The binder in this story covers a patch of a Gp49-like PF05973 family protein from Eubacteriales. The patch spans a strand, a loop and neighboring helices, and mixes hydrophobic side chains with charged ones.

Target sequence: MYNIYFYKDKDGKEPVAEYIIGLSDKKDKDSRIKLNKIRDYIKVLSEYGTKAGEPYLKHLDGDIWELRPLRDRILFVGWKNGSFVLLHQFMKKTQKTPKREIEKAKRELSDLIERGMNYE

The starting design is a 68-residue minibinder that meets this surface with two helices and the loop between them.

Starting sequence: EDEDEDEDEDEEDLKDLIDLMQFLFSLFENAARNNPGSGGSSLSRLFRRFLRNFYRVLRRYARFLRRR

All structures and outcomes here are computed, and none has been checked by experiment. Each mutant is built from, and compared with, the best binder so far, called the working design.

## Mutant 1: positions 27 and 43

What do L27->E in the first helix and L43->H in the second do together?

Result: The pair is strongly disfavored by the calculation. Binder L27 rests against the target's I4, F6 and I42, and L43 against its E14, but the mutant has no reliable pose. A charge among hydrophobic residues is a likely cause, though the mutations are not separated.

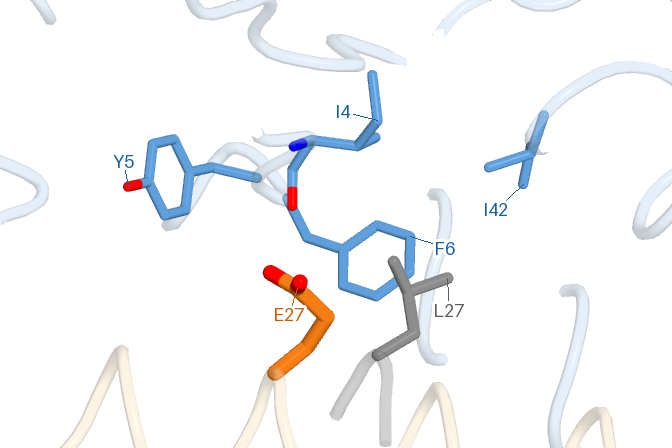
L27->E near target I4, F6 and I42, with the old side chain gray, the new one orange and target residues blue. Throughout, dashed lines are the polar contacts of just the one model drawn; some don't hold up in repeat predictions, and the text doesn't count them.

## Mutant 2: position 24

How does L24->F in the first helix fare?

Result: The modelled interaction gets stronger. Leucine reaches only the target's I20, while phenylalanine also meets L35, I38 and R39, apparently filling a hydrophobic pocket. That seems to outweigh losing the salt bridge from binder D19 to target R39 and the touch of binder L43 on target E14. F24 joins the working design.

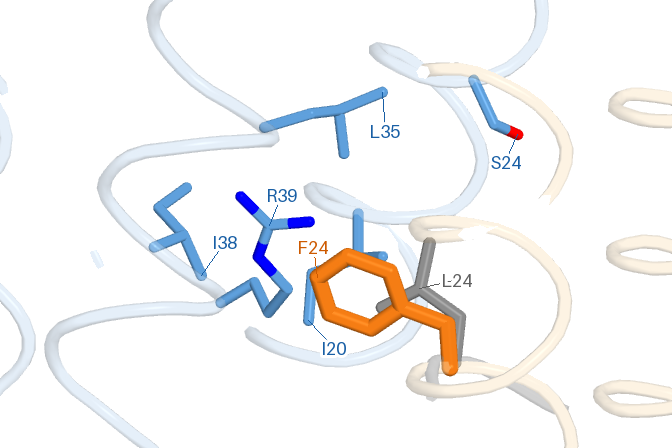
L24->F among target I20, L35, I38 and R39.

## Mutant 3: positions 20 and 24

What happens with L20->D and F24->L, both in the first helix?

Result: This mutant is far inferior by the score, and no dependable pose emerges. Binder L20 normally lies against target L35, N36 and R39. Leucine at 24 was workable in the starting design, so suspicion falls mainly on burying aspartate at 20.

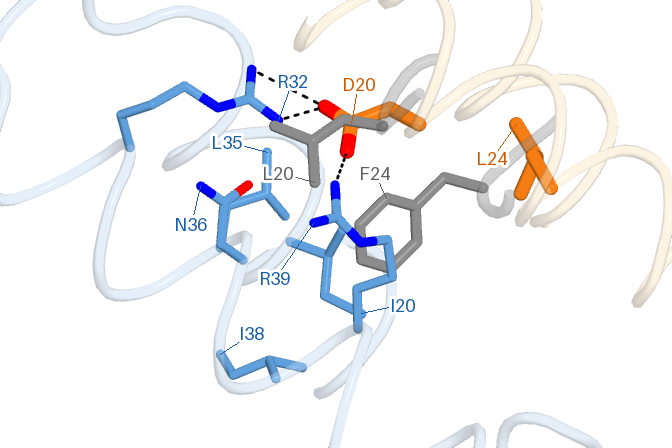
L20->D and F24->L near target I20, L35, N36 and R39.

## Mutant 4: position 31

Does A31->Q in the first helix make a difference?

Result: The calculation is essentially indifferent. Glutamine keeps alanine's contact with target F6 and adds hydrogen bonds to the F6 backbone and to E14. Those bonds may only repay the cost of shedding water. A31 stays.

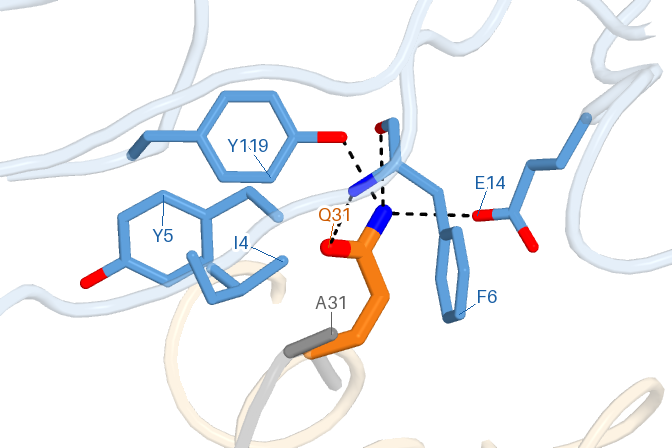
A31->Q beside target F6 and E14.

## Mutant 5: position 27

What does L27->F do in the first helix?

Result: It is predicted to destabilize the complex, so L27 remains. Both side chains touch target I4, F6 and I42, leaving the contacts with no explanation. Perhaps the rigid ring fits this space less comfortably.

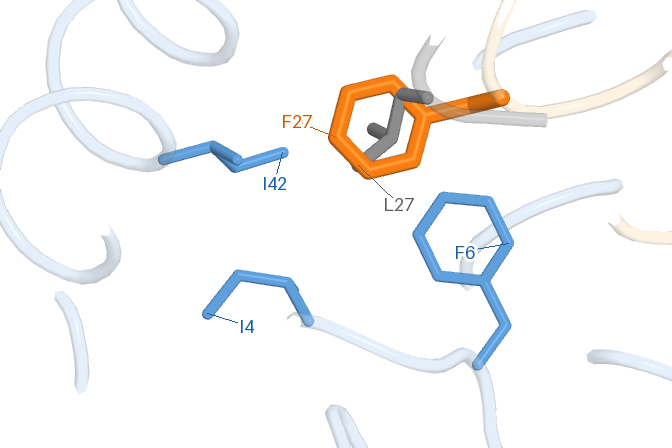
L27->F against target I4, F6 and I42.

## Mutant 6: position 49

How does R49->K in the second helix compare?

Result: The score is about level, and R49 is retained. Lysine preserves the salt bridge to target D25 and the contact with S24, while also reaching I21. Either positive side chain seems to serve.

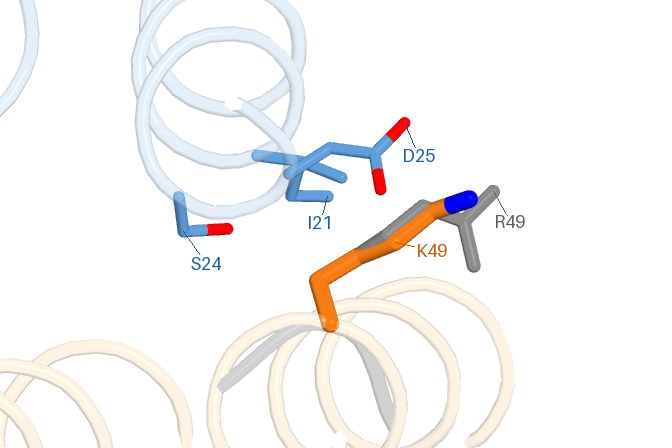
R49->K near target I21, S24 and D25.

## Mutant 7: positions 24 and 28

What follows from F24->A and F28->I in the first helix?

Result: The modelled interaction gets much weaker, with no trustworthy pose. Binder F24 fills the space by target I20, L35, I38 and R39, while F28 covers F6, A17, I20 and I21. Shrinking both probably hollows out the interface, though their shares are unknown.

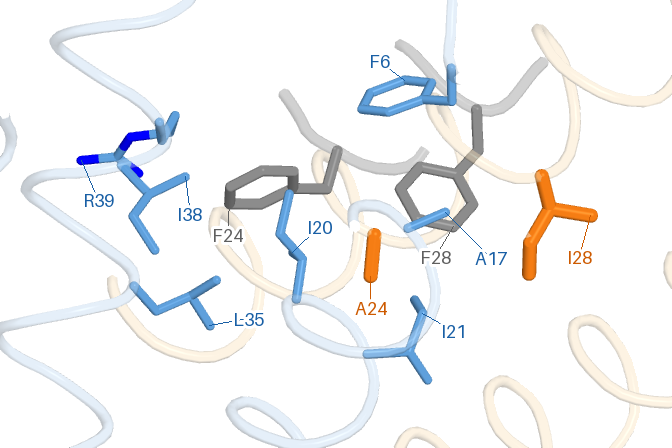
F24->A and F28->I near target F6, I20, I21 and L35.

## Mutant 8: positions 17 and 49

What about L17->Q in the first helix with R49->K in the second?

Result: The pair is neither favored nor disfavored, and is not kept. Like leucine, Q17 lies along target R32, now adding a hydrogen bond. K49 holds the salt bridge to target D25 and trades S24 for I21. Binder N34 and N35 gain contacts with target E120 and Y119, without evident benefit.

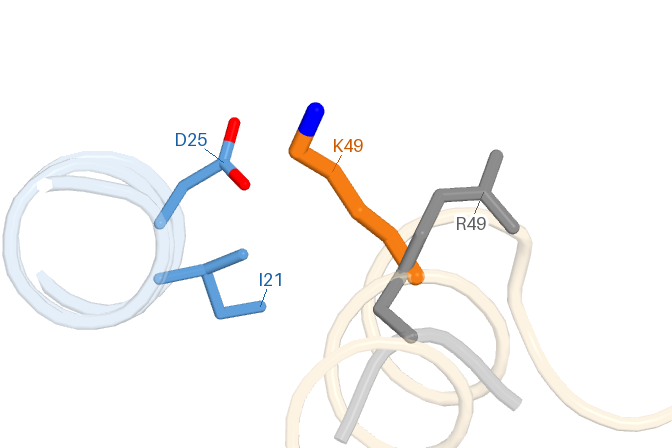
R49->K near target I21 and D25, with the old binder laid onto the new pose.

## Mutant 9: positions 19 and 20

How do D19->Y and L20->E in the first helix turn out?

Result: They are predicted to destabilize the complex severely, and the model cannot place the binder with confidence. Binder D19 only grazes target R39, whereas L20 nestles against L35, N36 and R39. As in mutant 3, an acid at 20 is the likelier culprit, despite the nearby arginine, but it is not isolated.

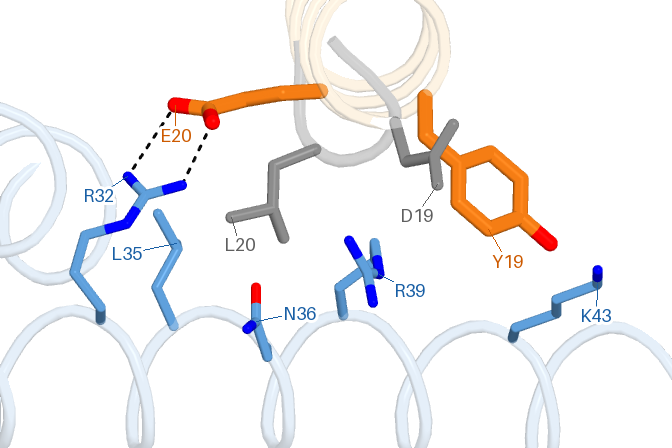
L20->E and D19->Y near target L35, N36, R39 and K43.

## Mutant 10: position 42

What is the effect of S42->R in the second helix?

Result: The modelled interaction is about as strong as before. Serine's hydrogen bond to target E14 disappears and arginine finds no lasting partner, suggesting that this bond matters little. S42 stays.

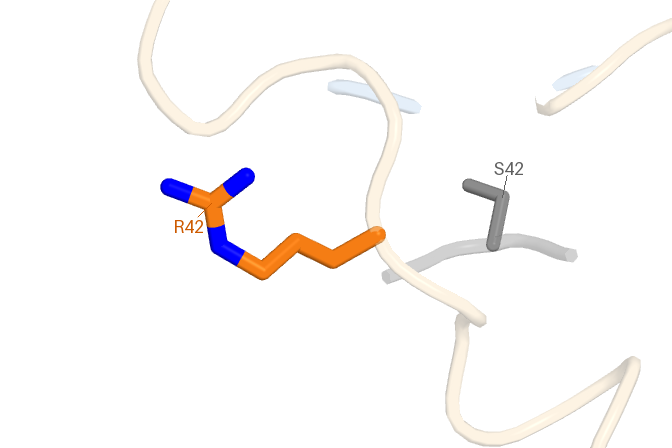
S42->R, with the old binder laid onto the new pose and no target residue close enough to draw.

## Mutant 11: positions 31, 37 and 43

What comes of A31->Q in the first helix, G37->S in the loop and L43->M in the second helix?

Result: The combination is favored by the calculation, and all three enter the working design. Q31 again hydrogen-bonds to the target's F6 backbone and E14. S37 brushes target K8 and E120, and flexible M43 settles against K13 and E14, where G37 and L43 had no steady contact. Binder L27 loses touch with target I4. Since Q31 alone changed little, the gain presumably needs at least one of its companions.

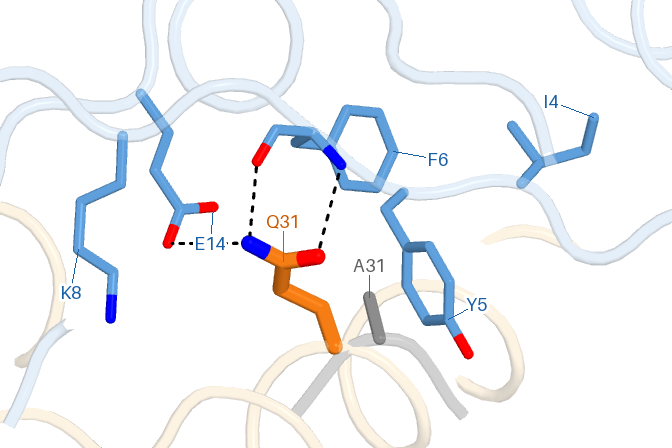
A31->Q near target F6, K8 and E14.

## Mutant 12: position 37

Does the loop reversal S37->G matter?

Result: The score hardly moves, and S37 is kept. Glycine still skims target K8 but no longer E120. Serine thus appears dispensable, which points to M43, perhaps together with Q31, for the previous gain.

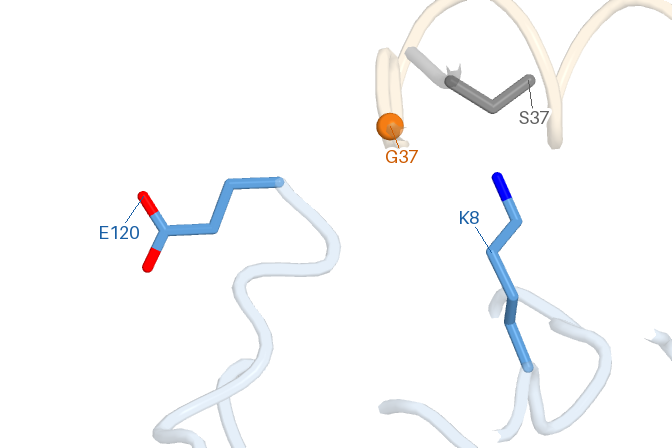
S37->G near target K8 and E120.

## Mutant 13: positions 13, 23 and 37

How do D13->E and F23->W in the first helix fare with S37->Y in the loop?

Result: The trio is inferior by the score and is dropped. E13 loses aspartate's salt bridge to target R32. W23 meets the same target R39, I42 and K43 as phenylalanine, and Y37 leans on K8 and M117. Other contacts shift, with binder Q31 leaving target E14 for Y5. The lost polar bonds may matter, but no single mutation can be blamed.

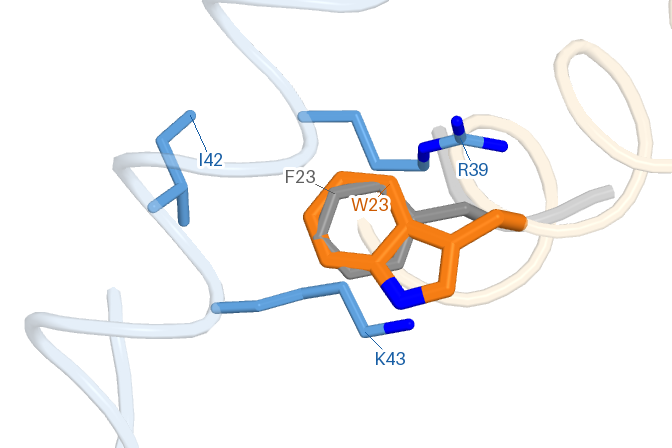
F23->W against target R39, I42 and K43.

## Mutant 14: positions 30 and 47

What do N30->R in the first helix and F47->Y in the second bring?

Result: They are predicted to stabilize the complex, and both are carried forward. N30 scarcely reached the target's strand, whereas the longer arginine lies across N3 and Y5. Y47 turns a faint touch on target I21 into firm contact, and its hydroxyl can supply the new hydrogen bond to E14. Either or both could be responsible.

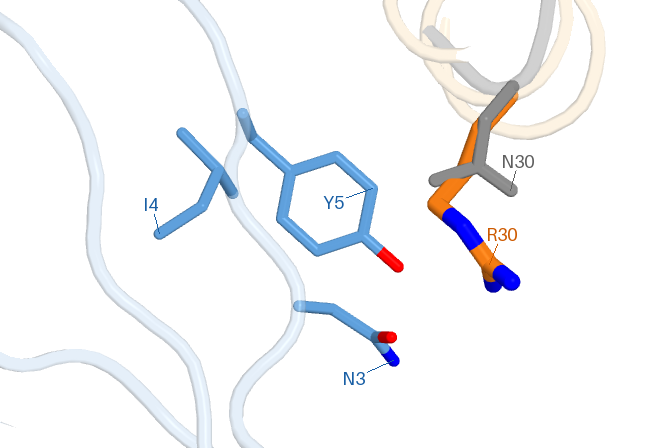
N30->R beside target N3, I4 and Y5.

## Mutant 15: positions 24, 31 and 43

What happens when F24->I and Q31->D in the first helix accompany M43->R in the second?

Result: The calculation disfavors this mutant heavily. I24 keeps only target I20 from the pocket. D31 gives up glutamine's hydrogen bonds and, despite a salt bridge to target K8, sits near the like-charged E14. R43 leaves target K13 and E14 to approach positive K8. Binder L27 and F28 also lose hydrophobic contacts, so poorer packing and repulsion plausibly combine.

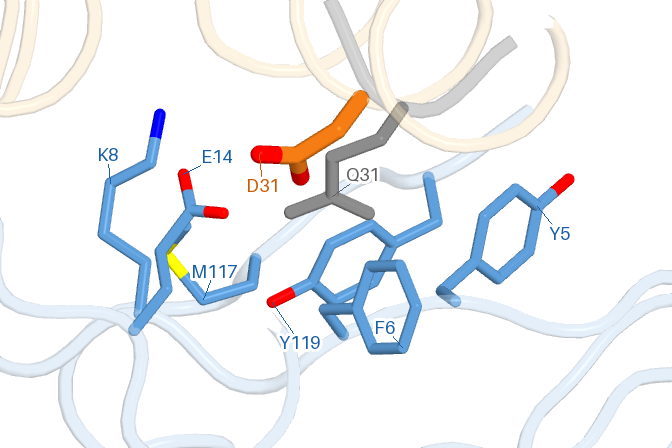
Q31->D near target F6, K8 and E14.

## Mutant 16: positions 31 and 43

And what of Q31->N in the first helix with M43->R in the second?

Result: The modelled interaction gets weaker, so Q31 and M43 stay. The shorter N31 hydrogen-bonds to the backbone of target I4 and F6 but misses E14. R43 forms a salt bridge with target E14 yet loses K13, and binder R30 slips off target N3. The new bonds apparently do not make up for these losses.

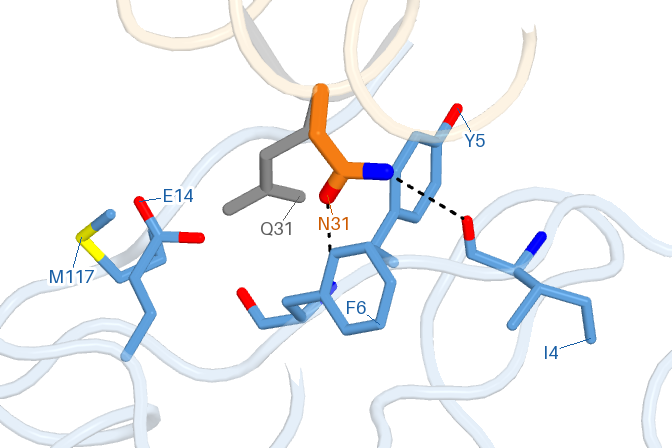
Q31->N near target I4, Y5, F6 and E14.

## What this target wants

The best design is mutant 14, far superior to the start by the score and with a confidently predicted interface. It carries L24->F, N30->R, A31->Q, G37->S, L43->M and F47->Y.

Final sequence: EDEDEDEDEDEEDLKDLIDLMQFFFSLFERQARNNPSSGGSSMSRLYRRFLRNFYRVLRRYARFLRRR

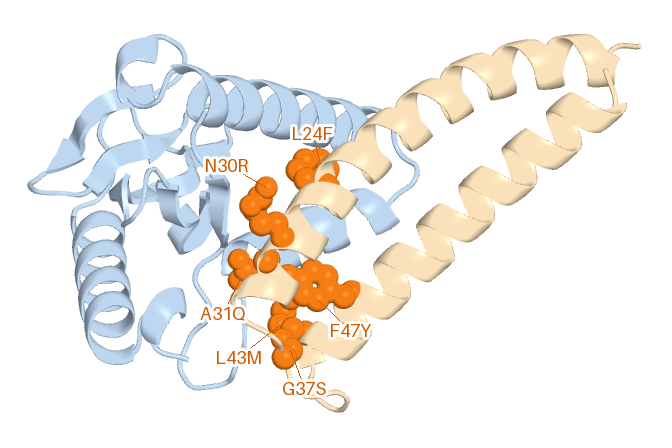
The final complex, with the target pale blue, the binder pale orange and side chains that differ from the start as orange spheres.

The predictions favor a hydrophobic face on the binder's first helix, built from L20, F23, F24, L27 and F28. The clearest preferences are phenylalanine over leucine at 24, in the pocket of target I20, L35, I38 and R39, and leucine over phenylalanine at 27.

Around that core, they favor long side chains, though only as tested in combination: binder R30 along the target's strand, and Q31, M43 and Y47 around target E14. Binder D13 pairs with target R32, and either arginine or lysine at binder 49 pairs with target D25. Binder positions 17, 37 and 42 tolerate some change.

The calculations warn against mutants that put acids at 20 or 27, shrink 24 and 28 together, or combine a shorter polar residue at 31 with arginine at 43. An extra hydrogen bond or salt bridge is no guarantee of stronger predicted binding.